Student: One leucine, in a loop of the target, is touched by all three binding loops of the starting nanobody. The target is an isochorismatase family protein from Streptococcus mutans, possibly just one domain of it.

Target sequence: MSKALIVIDIQEGLINLEPYARGQFIENTQKVIQHFRQHQDEVIFFRHSEGEGLLATETANWQIYHELQPYPEEKIVNKFYNSIFKETGLKEYLDSKGIDKLTLLECRQNFVLMFLQKWLLNMAISLS

Starting nanobody: EVQLVESGGGLVQAGGSLRLSCVASGITSGLDAMAWYRQPPGNERDWVATIYKDRLRYADSVKGRFTVSRDNAKNTLYLQMNSLEPEDTATYYCWDYTRQIWGQGTLVTVSS

With each chain numbered sequentially, rather than by an antibody scheme, which leucine is it?

Tutor: It is target L54. The binder also meets L14 and L17, in a helical part of the target. Every structure and outcome here is computed, and nothing is measured. Each variant is compared with the reference, the best design so far.

Student: Binder Y52, in CDR2, rests against target L14, L17 and L54. What does Y52K do?

Tutor: Predicted binding is sharply reduced, and the model cannot place the binder reliably. Lysine probably fails to cover the leucines as a ring does, and brings a charge to a greasy surface.

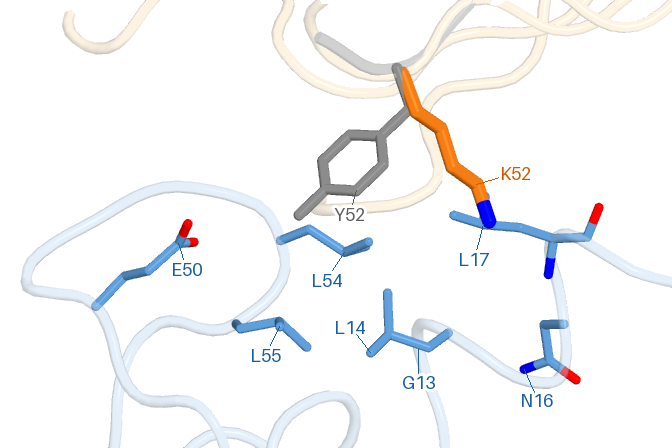
Y52K overlaid on the reference pose near target L14, L17 and L54, with the old side chain gray, the new one orange and target residues blue. Dashes in these pictures mark polar contacts in a single prediction; the text follows the consensus of the predictions, so the two can differ.

Student: In CDR3, T98 touches target G53 and L54 and hydrogen-bonds to the L54 backbone. How about T98Y?

Tutor: It scores far below the reference, with no dependable pose. Threonine holds its hydroxyl close to the main chain, whereas tyrosine's sits beyond a bulky ring that may not fit here.

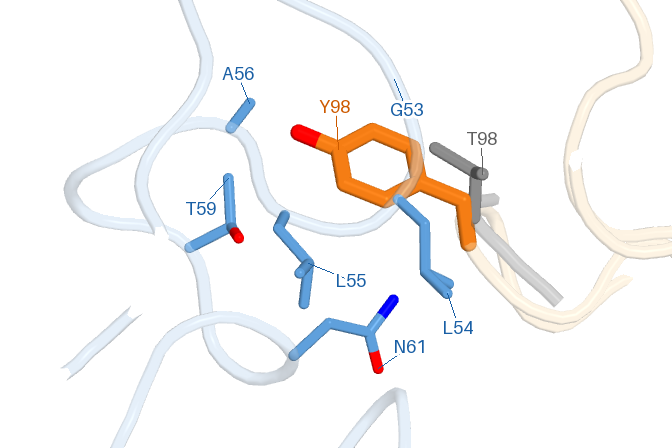
T98Y superimposed on the reference pose beside target G53 and L54.

Student: Suppose T98Y comes with D32E. D32, in CDR1, touches target G53, hydrogen-bonds to the L54 backbone and lies near the like charge of E50.

Tutor: The pair makes a much poorer predicted binder, whose position is uncertain. T98Y alone already does that, so we learn only that the longer acid does not rescue it.

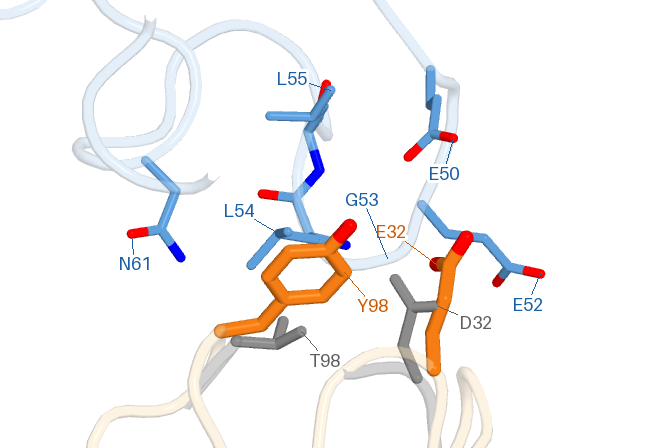
D32E and T98Y laid over the reference pose near target E50, G53 and L54.

Student: What if Y52H puts a different ring against the target's leucines?

Tutor: Predicted binding is again greatly reduced, and no convincing complex forms. Histidine is smaller and more polar, so aromatic character alone seems insufficient.

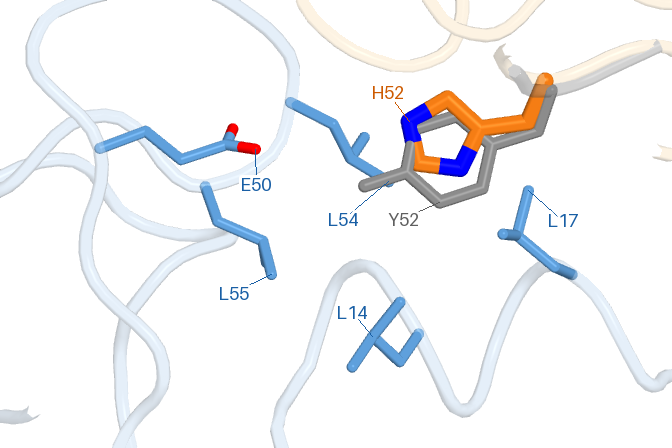
Y52H overlaid on the reference pose among target L14, L17 and L54.

Student: And Y52L, which offers those same leucines a purely hydrophobic side chain?

Tutor: That also scores far below the reference, without a trustworthy pose. Matching the target's greasiness is apparently not enough, perhaps because leucine lacks tyrosine's reach and flat face.

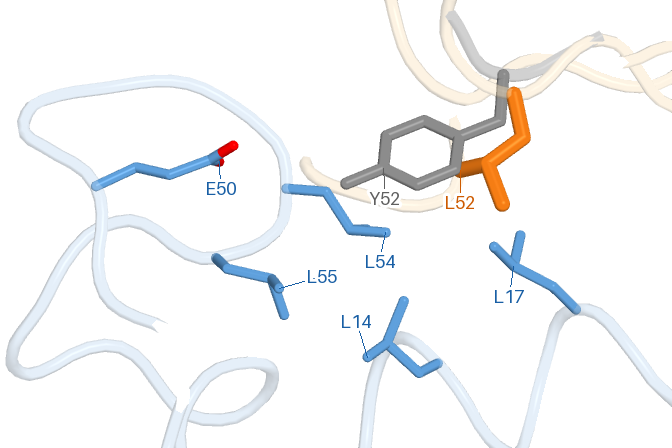
Y52L on the reference pose, with target L14, L17 and L54.

Student: Binder A33, in CDR1, sits against target L54. What happens with A33W?

Tutor: The variant is a far poorer predicted binder and finds no settled placement. Swapping a methyl group for the largest side chain probably crowds a close contact.

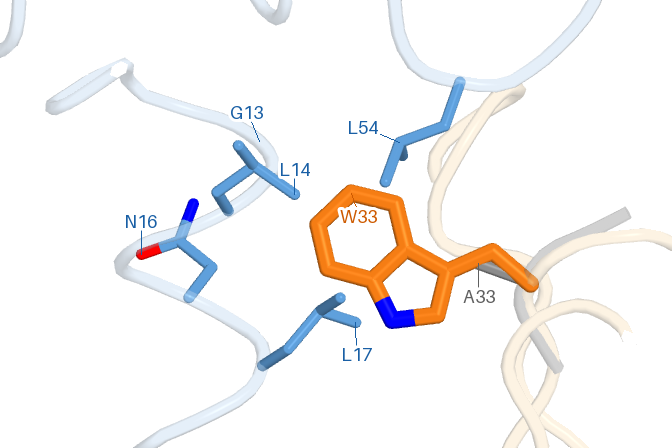
A33W superimposed on the reference pose near target L17 and L54.

Student: How does Y52I handle the tyrosine's contacts with target L14, L17 and L54?

Tutor: Predicted binding is heavily reduced, and the pose is unreliable. Isoleucine branches nearer the backbone than leucine, but presumably shares its trouble in spanning the patch.

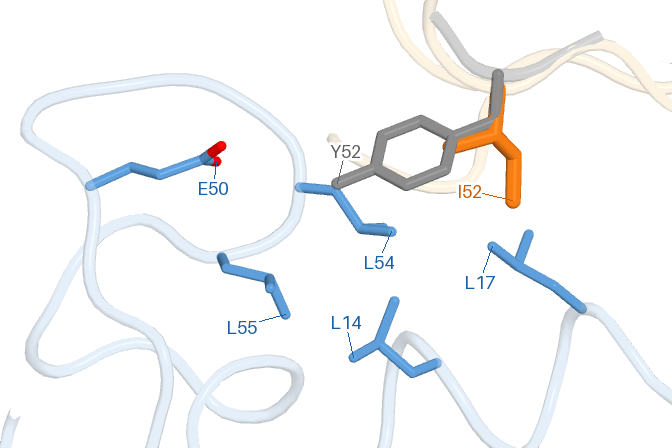
Y52I laid over the reference pose beside target L14, L17 and L54.

Student: Does A33P change things where the alanine meets target L54?

Tutor: It scores far below the reference, leaving the binding position in doubt. Proline adds bulk, removes a backbone NH and restricts the chain, any of which could disturb CDR1.

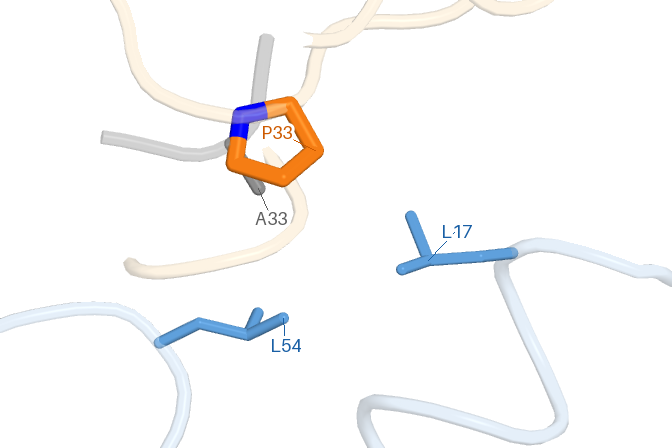
A33P with target L17 and L54.

Student: What about Y52E, an acid in place of the ring on the leucine patch?

Tutor: It is a much poorer predicted binder, with no credible pose. Burying a carboxylate is costly, and target E50 nearby could repel it. Since uncharged replacements fare badly too, the common problem is probably losing tyrosine's shape.

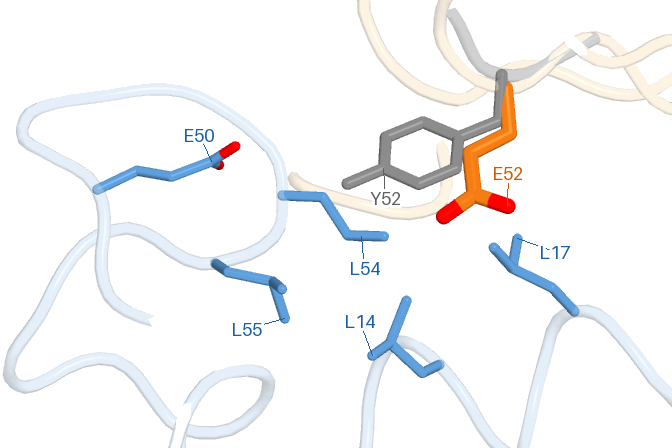
Y52E overlaid on the reference pose near target L14, L17, E50 and L54.

Student: A33V adds just two methyl groups to the alanine touching target L54. What follows?

Tutor: Predicted binding is greatly reduced, and the model cannot settle on an arrangement. Together with tryptophan and proline, this suggests little room for anything larger than alanine. The starting design remains the reference.

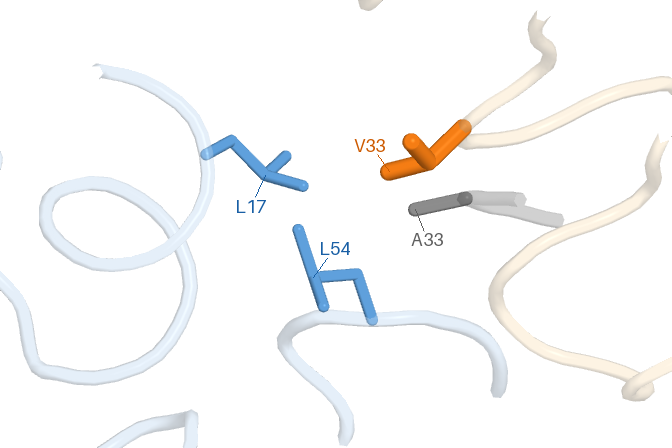
A33V beside target L17 and L54.

Student: Now take S29D with R55W. S29, in CDR1, only grazes target E52, and R55, in CDR2, has no lasting target contact.

Tutor: This variant scores above the reference and replaces it, so both edits carry forward. W55 lies against target L17 and Q109, while D29 sits near the like charge of E52. The added ring contact is the more plausible benefit, but neither edit is tested alone.

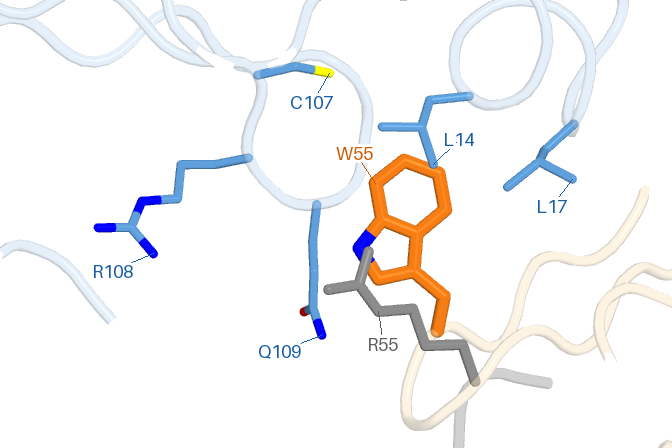
R55W with target L14, L17, C107, R108 and Q109.

Student: In this reference, Y97 of CDR3 leans on target L17 and hydrogen-bonds to its backbone, while its own backbone bonds to target N61. What does Y97F do?

Tutor: Predicted binding is essentially unchanged, so the tyrosine stays. F97 keeps the L17 packing and the N61 bond but loses the bond to L17, and W55 loses touch with Q109. The ring seems to matter more than the hydroxyl.

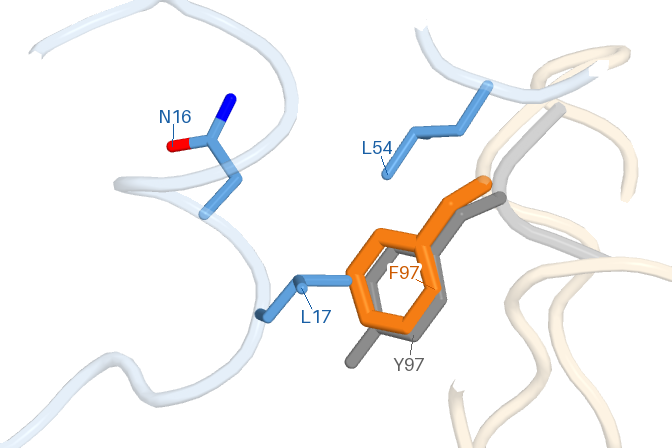
Y97F near target N16, L17 and L54.

Student: How about D29E with R57S? Binder D29 is near target E52, and R57, in CDR2, touches target E18 and Q109 and forms a salt bridge with E18.

Tutor: The variant scores about level with the reference, and neither edit is kept. E29 rests against target E52, and S57 touches and hydrogen-bonds to E18. The salt bridge may be dispensable, though the two edits could be offsetting each other.

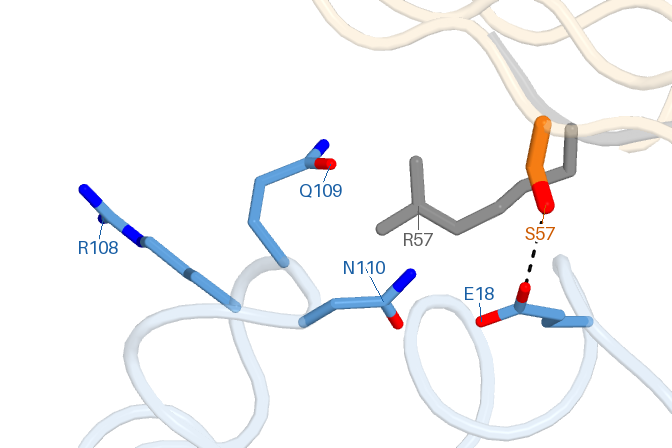
R57S with target E18, R108, Q109 and N110.

Student: And R57M alone, replacing the arginine that meets target E18 and Q109?

Tutor: Predicted binding is improved, and this becomes the reference. M57 lies along target L17 and E18. A flexible, nonpolar chain covering more of L17 appears to be worth more than a salt bridge, which may compete with water here.

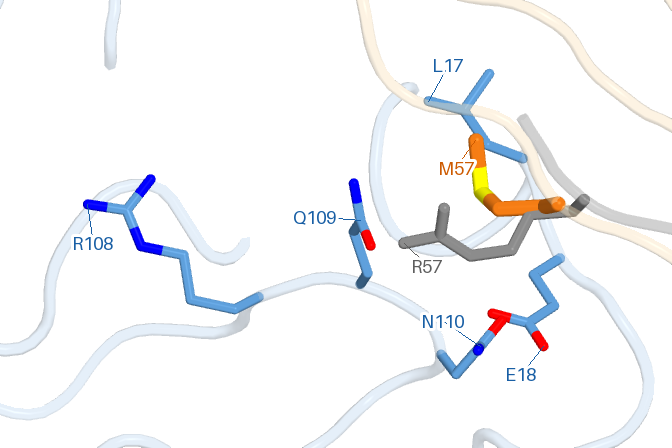
R57M beside target L17, E18, R108 and Q109.

Student: With M57 against target L17 and E18, what does M57S give?

Tutor: A poorer predicted binder. Serine touches E18 and hydrogen-bonds to it, but no longer reaches L17. That supports the idea that methionine's advantage comes from the leucine contact.

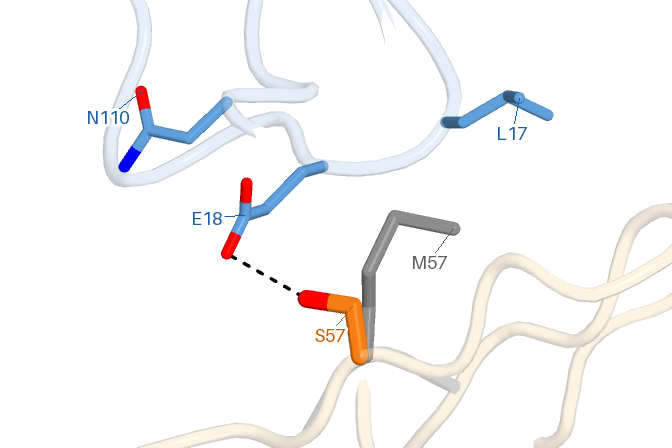
M57S with target L17, E18 and N110.

Student: Consider D54Y with M57K. Binder D54, in CDR2, just brushes target Q109, and M57 again starts on L17 and E18.

Tutor: This scores below the reference, so methionine stays. Y54 makes no persistent contact, and K57 meets target E18 and Q109 but not L17, with no salt bridge. Losing L17 would fit the serine result, although D54Y may share the responsibility.

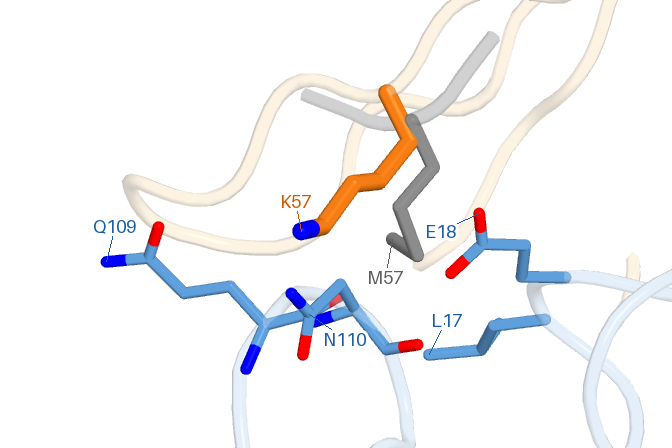
M57K near target L17, E18, Q109 and N110.

Student: What does Y97F do now that M57 is present? Here Y97 touches target L17 and hydrogen-bonds to its backbone.

Tutor: This time predicted binding is improved, and the variant becomes the reference. F97 stays on L17 without that hydrogen bond, and its backbone bonds to target N61. Elsewhere, framework D46 gains a hydrogen bond to target Y20. A small shift in seating may help, but the contacts do not fully explain why the same edit was neutral before.

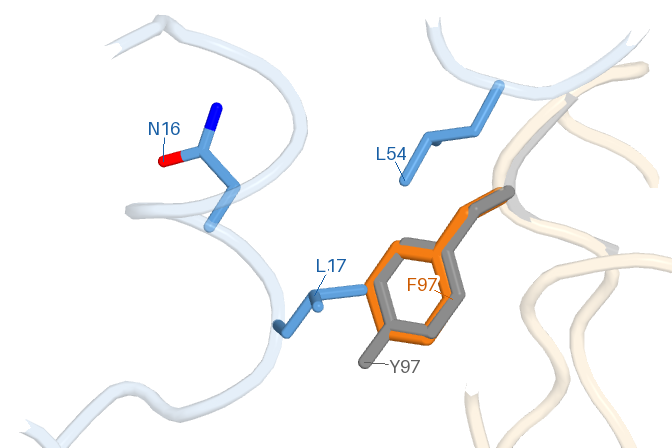
Y97F with target N16, L17 and L54.

Student: What about K53N with T98F? K53, in CDR2, forms a salt bridge with target E50, and T98 touches G53 and L54 and bonds to the L54 backbone.

Tutor: The variant scores far below the reference and has no reliable pose. Asparagine cannot form the salt bridge, and phenylalanine cannot supply threonine's hydroxyl. The earlier T98Y makes the ring a suspect, but the two effects cannot be separated.

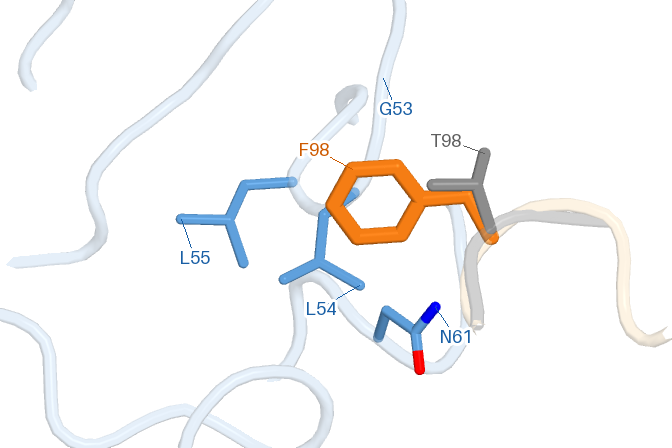
T98F laid over the reference pose near target G53 and L54.

Student: Which design comes out best overall?

Tutor: The one carrying S29D, R55W, R57M and Y97F. It is a far better predicted binder than the start, though its modelled interface is only moderately confident.

Final nanobody: EVQLVESGGGLVQAGGSLRLSCVASGITDGLDAMAWYRQPPGNERDWVATIYKDWLMYADSVKGRFTVSRDNAKNTLYLQMNSLEPEDTATYYCWDFTRQIWGQGTLVTVSS

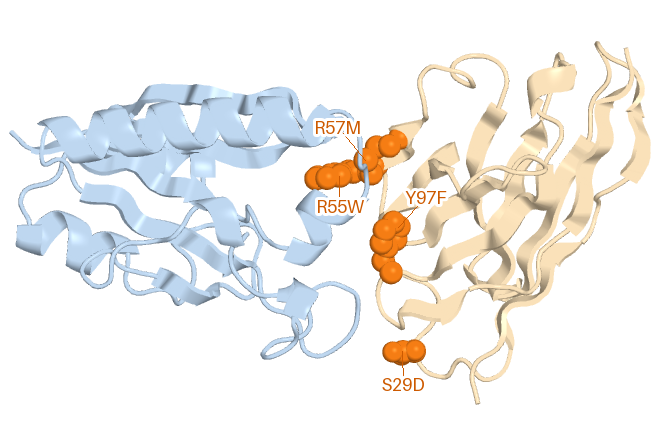
The whole final complex, with the target pale blue, the binder pale orange and side chains that differ from the start as orange spheres.

Student: So what does this target want from a binder?

Tutor: The predictions favor broad nonpolar cover of target L17. Binder Y52 bridges it to L14 and L54, joined by T50, a long uncharged chain in M57 and a ring in F97. W55, introduced alongside D29, extends from L17 to target C107, R108 and Q109, and framework W47 covers E18, P19 and Y20.

Around target L54, they favor compact side chains: alanine at binder 33 and threonine at 98. T98 and D32 hydrogen-bond to the L54 backbone, and K53 pairs with target E50, though the separate value of D32 and K53 is untested.

They argue against charged, aliphatic or histidine replacements for Y52, extra bulk at 33, aromatic rings at 98, and trading the L17 contact at 57 for a polar one with E18.